# Reshaping a minibinder for a Paenibacillus DUF1854 protein

The starting design is a 70-residue minibinder that lays its second and third helices across the loops and strands of a DUF1854 domain-containing protein from Paenibacillus. All structures and binding effects here come from computation, so read them as predictions rather than measurements.

Target sequence: MPNPYESGGFPEGGDPFDILLLEADKCRFQRTEGGLLLLSCDGRDHEEVLVFRTFPFSEPDRYISIRTKEGEEIGIIADLRQLDDASRQELEKELHLRYLLPRVEAIRSIRQKTSGWQWDIVTQFGPERLQLPNLHEHVFRQGEDRLLLVDTGERRLEVASIRKLDPASFKQLRKIF

Starting design: GYSLKELIEAVMILLQKLSPTEVIMLIEDFFVEEAKTASEKELKQLLKNARILMRIVRKEKKRRKKERNQ

The two are predicted to dock like this:
Amino acid sequence: MPNPYESGGFPEGGDPFDILLLEADKCRFQRTEGGLLLLSCDGRDHEEVLVFRTFPFSEPDRYISIRTKEGEEIGIIADLRQLDDASRQELEKELHLRYLLPRVEAIRSIRQKTSGWQWDIVTQFGPERLQLPNLHEHVFRQGEDRLLLVDTGERRLEVASIRKLDPASFKQLRKIF
Amino acid sequence: GYSLKELIEAVMILLQKLSPTEVIMLIEDFFVEEAKTASEKELKQLLKNARILMRIVRKEKKRRKKERNQ
């Protein structure tokens, strides 16, 4: 699966100067029995649309890019809260599925190796081993209490709260802070 | 505000010191602050500028990845 954080901000194949802010009150998003997301907007119907966050790090619920299955941007919803409740719920479900971010629940070890750093972690999906060539390109502090991890395959993982980590996990992080 | 040319120059300078991902996060933070007081016309221009800057950063990220694989 392509990295959804790289798909935000700029649609593939799109003209960067061709931006349309959709009138949210004229848009209805619905889901077929087969699970496809439909859009009816201002008299135009789209049988399948894809949704992306333009700013997945800073504004996950604003400036939502609505694209055709071919990757062309139909337009941008400035704020999910402008949609009717049923439409907003369908977009939230779709965005959740696309941006399901593995959360680091525990850090078993952080070890320096010849080729970089090895992290043995546990996410909500189970134990994983990360090989990070360096920390400055792969470990990012977000605010005072969150970390974003980016592996070599550019997959994103998060430590949702450093302060809420168990003491053993926190001790491992102290090796690099 | 800043012109697009000034923003591109700033991004190029930041890329000398920071990773592409860090620069993308800074671009997002900058846009969020500018958008708080933007009119609709200004917002479309901000979104266009953000996309141009992110394209530049992603192009540099690909270039660095290619150099590492050589």

The binder's second helix meets target Phe55, Phe57, Ser58 and Phe140, while its third runs past target Tyr63, Ile19, Phe17 and Phe10. This design is the current lead until a variant displaces it, and every change is made in the binder.

## 1. What happens with Glu22Gln and Ile24Val?

The variant underperforms the starting design in silico by a wide margin. Originally, these second-helix residues touch target Phe140 and Phe57, respectively. One loses its charge and the other a carbon, but with no reliable placement for the variant, the cause stays open.

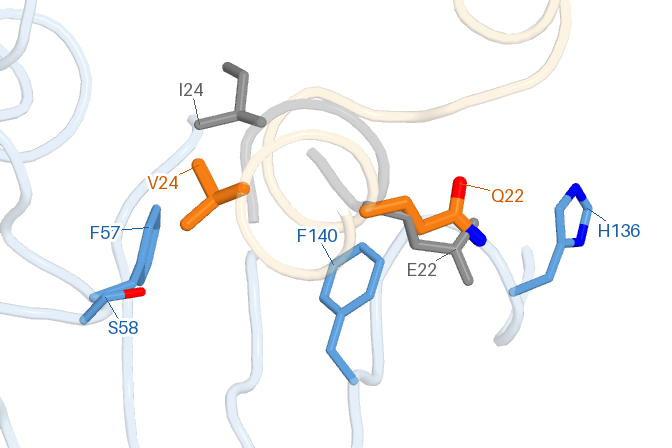
Glu22Gln and Ile24Val overlaid on the earlier pose near target Phe57 and Phe140, with old side chains gray, new ones orange and target residues blue. Throughout, dashed lines are the polar contacts of just the one model drawn; the discussion ignores those that don't recur across predictions.

## 2. How do Phe31Lys and Arg64Lys fare?

They underperform badly in silico, leaving the binder's position uncertain. In the current lead, Phe31 rests against target Phe55 and Tyr63, whereas Arg64 only grazes target Glu137. Putting a charge into that aromatic patch is the likelier problem, though neither change is tested alone.

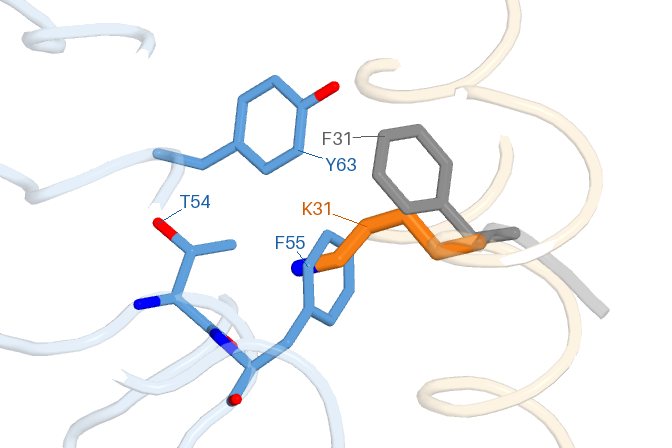
Phe31Lys overlaid on the earlier pose beside target Phe55 and Tyr63.

## 3. What about Glu22Ile with Arg51Phe?

This pair underperforms in silico and yields no dependable pose. Besides altering the contact with target Phe140, it removes third-helix Arg51, which touches target Phe10 and Ile19, hydrogen-bonds to the Gly9 backbone and forms a salt bridge with Glu73. Phenylalanine can supply neither polar interaction, which may explain the decline.

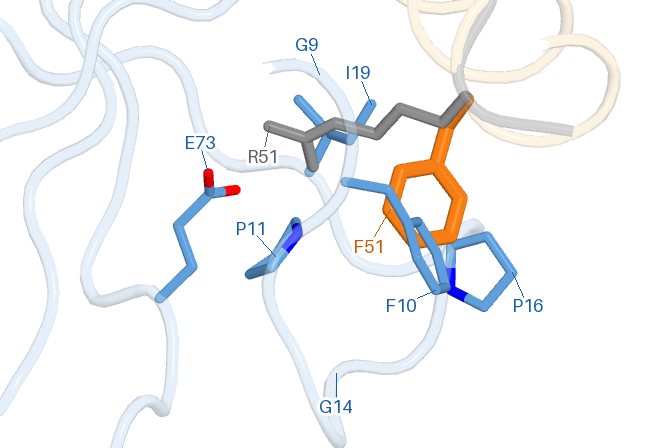
Arg51Phe overlaid on the earlier pose near target Gly9, Phe10, Ile19 and Glu73.

## 4. What comes of Glu28Asp and Arg58Lys?

In silico, the variant underperforms the current lead. Like the longer glutamate, Asp28 hydrogen-bonds to target Ser58 and the backbone of Phe57 and Ser58. Lys58 stays against target Glu6 and adds a bond to the Ser7 backbone. Binder Lys61 loses some contact with target Glu154, but nothing clearly explains the drop.

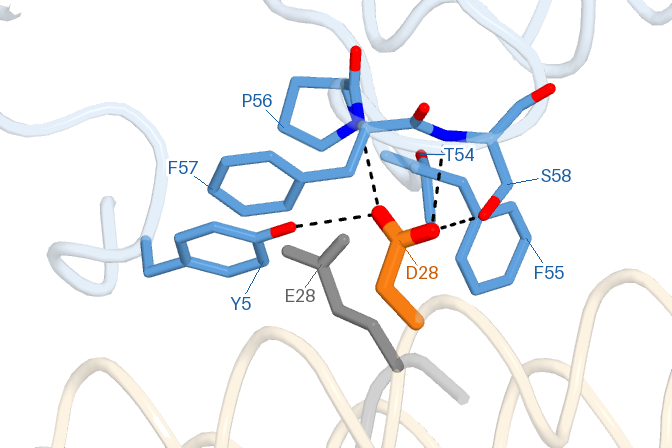
Glu28Asp beside target Phe55, Phe57 and Ser58.

## 5. Where do Glu22Asn and Ala35Leu leave the design?

It underperforms sharply in silico, with no trustworthy pose. Asparagine shortens and neutralizes the side chain next to target Phe140, while leucine adds bulk where Ala35 only brushes target Tyr63. Their effects cannot be separated.

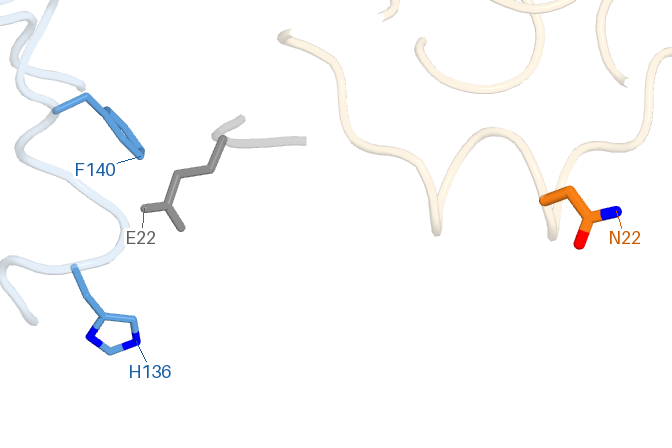
Glu22Asn overlaid on the earlier pose near target His136 and Phe140.

## 6. What follows from Glu22Val and Glu28Val?

The result heavily underperforms in silico, and its placement is unresolved. Valine cannot make Glu28's side-chain hydrogen bonds to the target loop at Phe57 and Ser58, a plausible cost. Still, every variant that replaces Glu22 has lost ground, so that change may contribute.

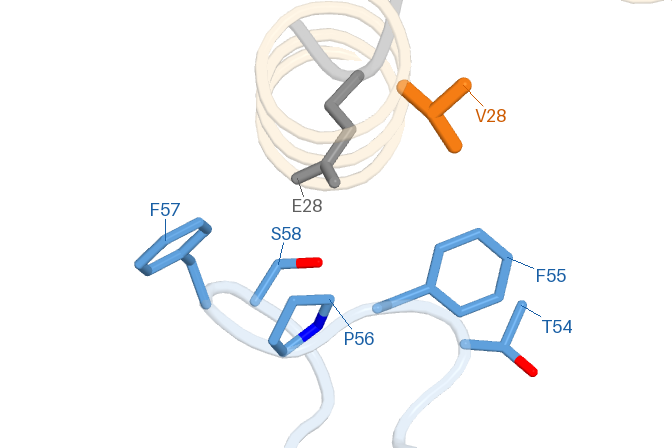
Glu28Val near target Phe55, Phe57 and Ser58.

## 7. How does Ser19Gly combine with Glu28Asp?

Together they underperform greatly in silico. Binder Ser19 sits in a loop and touches target Glu137, and glycine removes its side chain while adding flexibility. Asp28 kept its hydrogen bonds in variant 4, but here no pose is credible enough to check them.

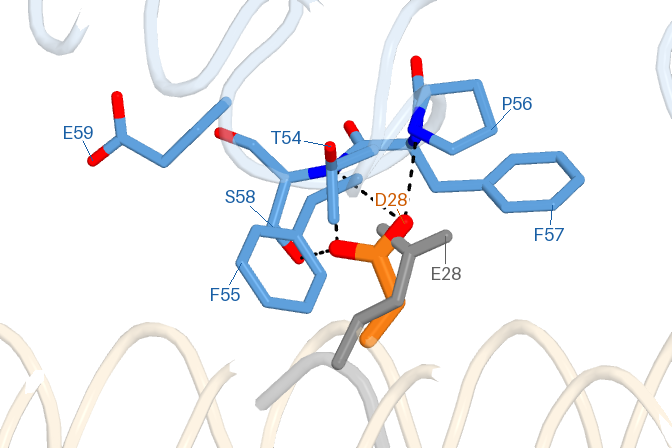
Glu28Asp near target Phe57, Ser58 and Glu59.

## 8. What do Met25Glu and Lys61Leu do?

They underperform the current lead in silico. Met25 touches target Phe57 and Phe140, whereas Glu25 keeps Phe57 but trades Phe140 for a hydrogen bond to Gln142. Leu61 forfeits lysine's salt bridges to target Glu6 and Glu154. Binder Ile24 and Phe31 also slip off target Phe57 and Phe55, so both nonpolar and charged contacts may account for the loss.

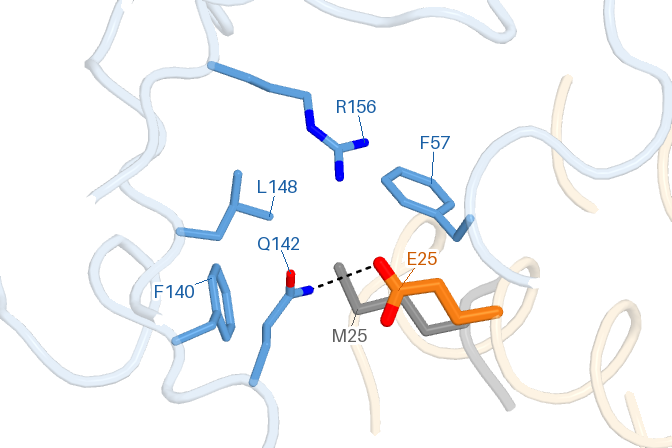
Met25Glu among target Phe57, Phe140 and Gln142.

## 9. What is the effect of Lys48Val and Met54Phe?

This variant outperforms the starting design in silico and becomes the current lead. On the third helix, Val48 keeps lysine's contacts with target Phe17 and Ile19 without carrying a charge. Phe54 retains methionine's contact with target Phe55 and also reaches Phe10. Both changes plausibly suit this oily surface, though their shares are unknown.

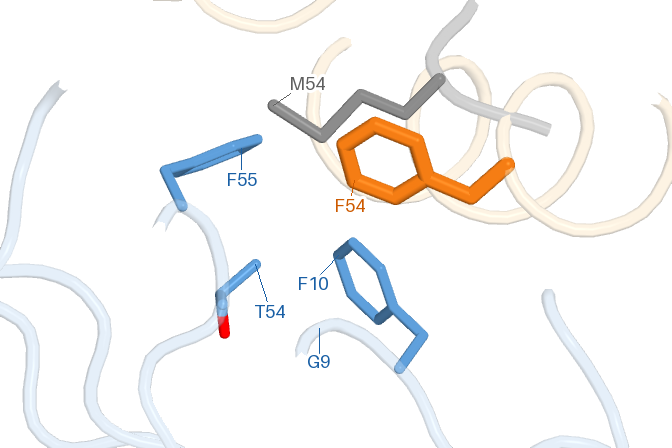
Met54Phe beside target Phe10 and Phe55.

## 10. How does the design respond to Phe31Tyr and Arg51Gln?

It underperforms the current lead severely in silico, and the binder shifts on the target. Tyr31, with its added hydroxyl, keeps target Phe55 but loses Tyr63. Neutral Gln51 touches only target Ile19, giving up Phe10, Pro16 and the Glu73 salt bridge. That fits a need for a long, positive side chain here, although Tyr31 may share the blame.

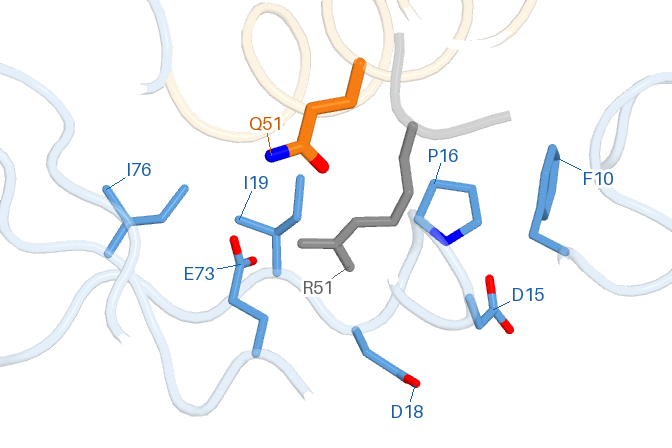
Arg51Gln near target Phe10, Pro16, Ile19 and Glu73.

## 11. What results from Glu28Asp and Lys62Glu?

In silico, the pair underperforms by a large margin. Asp28 preserves the hydrogen bonds at target Phe57 and Ser58. Near the end of the third helix, however, reversing Lys62's charge breaks a salt bridge with target Glu12 and leaves no stable contact. That loss may matter, but aspartate at 28 has also accompanied a decline each time.

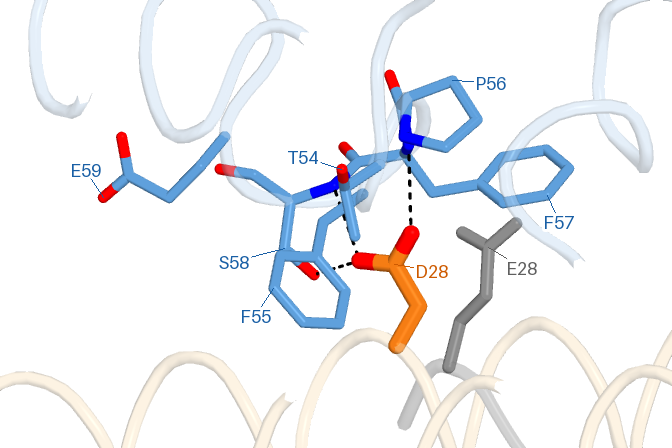
Glu28Asp alongside target Phe55, Phe57 and Ser58.

## 12. How do Leu47Ile and Arg55Lys compare?

They outperform the current lead in silico, and both are carried forward. Ile47 keeps target Ile19 and exchanges Phe55 for Ile76. Lys55 lies against target Phe10, giving up arginine's contact with Pro16 and its backbone hydrogen bonds from Glu12 to Gly14. Binder Val32 and Ala35 now meet target Phe55 and Tyr63, suggesting that a better nonpolar fit outweighs the lost bonds.

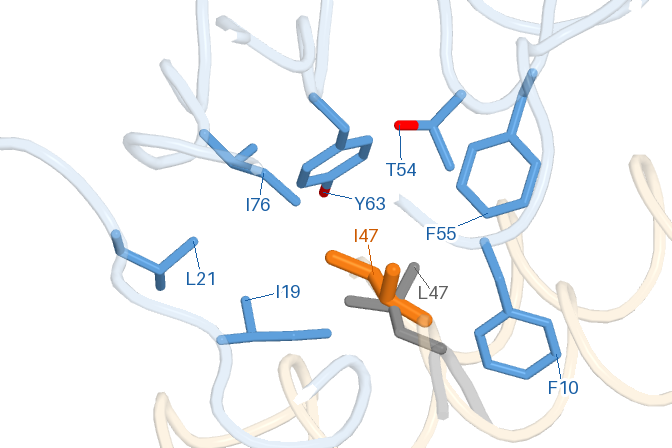
Leu47Ile among target Ile19, Phe55 and Ile76.

## 13. What happens when Glu28Ala joins Arg51Glu?

The variant underperforms drastically in silico and cannot be placed with confidence. Alanine removes the side chain that hydrogen-bonds to the target's Phe57 and Ser58. Glu51 puts a negative charge where arginine pairs with target Glu73. Nearby target Arg67 might welcome that charge, but any such benefit does not rescue the combination.

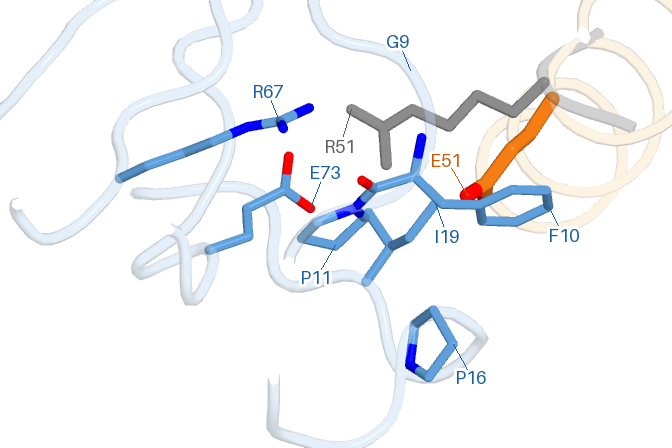
Arg51Glu overlaid on the earlier pose near target Phe10, Arg67 and Glu73.

## 14. What do Ile47Leu and Arg58Lys bring?

In silico, this design markedly underperforms the current lead. Restored Leu47 touches target Phe55 and Tyr63 instead of Ile76, and binder Ala35 loses Tyr63. Lys58 drops arginine's salt bridge to target Glu6, hardly reaching that residue. The result agrees with a preference for isoleucine at 47, but Arg58Lys also featured in variant 4's decline.

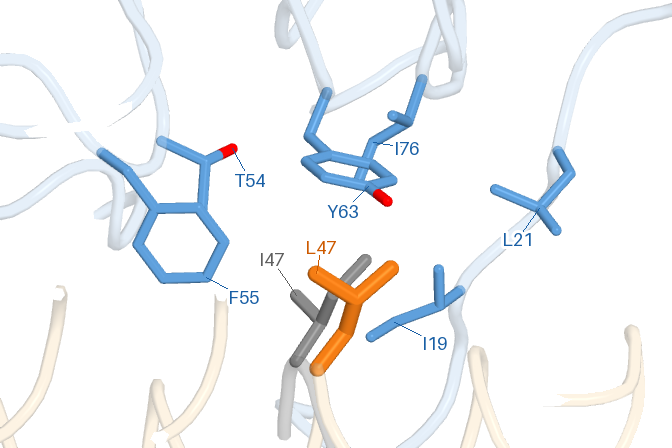
Ile47Leu near target Ile19, Phe55, Tyr63 and Ile76.

## 15. What is the outcome of Ala35Ile and Leu43Phe?

The pair outperforms the current lead in silico and is kept. Ile35 extends alanine's contact with target Tyr63 to include Phe55. Phe43 retains leucine's contacts with target Leu21 and Tyr63 and adds Ile76, while binder Ile47 gains Phe55. The larger side chains probably fill this hydrophobic patch more fully, even as binder Arg58 loses its salt bridge. Leucine at 35 was part of a poor variant, so bulk alone is no guarantee.

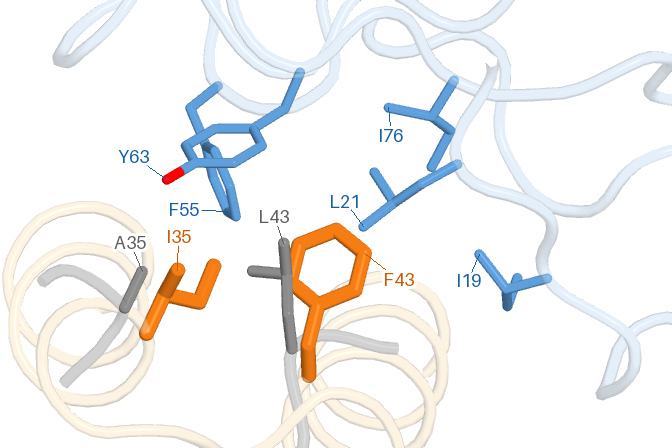
Ala35Ile and Leu43Phe around target Leu21, Phe55, Tyr63 and Ile76.

## What does this target want from a binder?

Variant 15 is the best overall and far outperforms the start in silico, with a confidently modeled interface. It carries Ala35Ile, Leu43Phe, Leu47Ile, Lys48Val, Met54Phe and Arg55Lys.

Final design: GYSLKELIEAVMILLQKLSPTEVIMLIEDFFVEEIKTASEKEFKQLIVNARILFKIVRKEKKRRKKERNQ

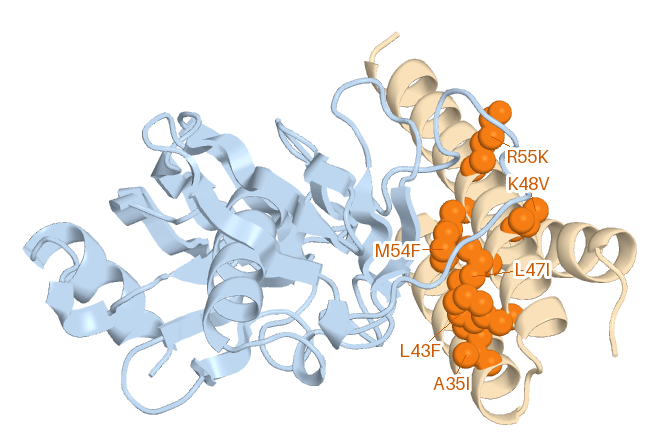
The final complex, with the target pale blue, the binder pale orange and side chains that differ from the start as orange spheres.

Changes always came in pairs, so single-position preferences are inferences. The predictions favor a broad hydrophobic face, with binder Phe31, Val32, Ile35, Ile47 and Phe54 around target Phe55, and binder Ile24 and Met25 against target Phe57. They also favor an aromatic ring at 43 for target Leu21, Tyr63 and Ile76, and a compact nonpolar residue at 48 for target Phe17 and Ile19. Binder Ile52 and Lys55 cover target Phe10.

The favored polar anchors are binder Glu28, hydrogen-bonded to the target loop at Phe57 and Ser58, and binder Arg51, paired with target Glu73. The predictions argue against shortening the first or removing the positive charge of the second. They also discourage charges at binder positions 25 and 31 and, for less clear reasons, replacing Glu22 or Arg58.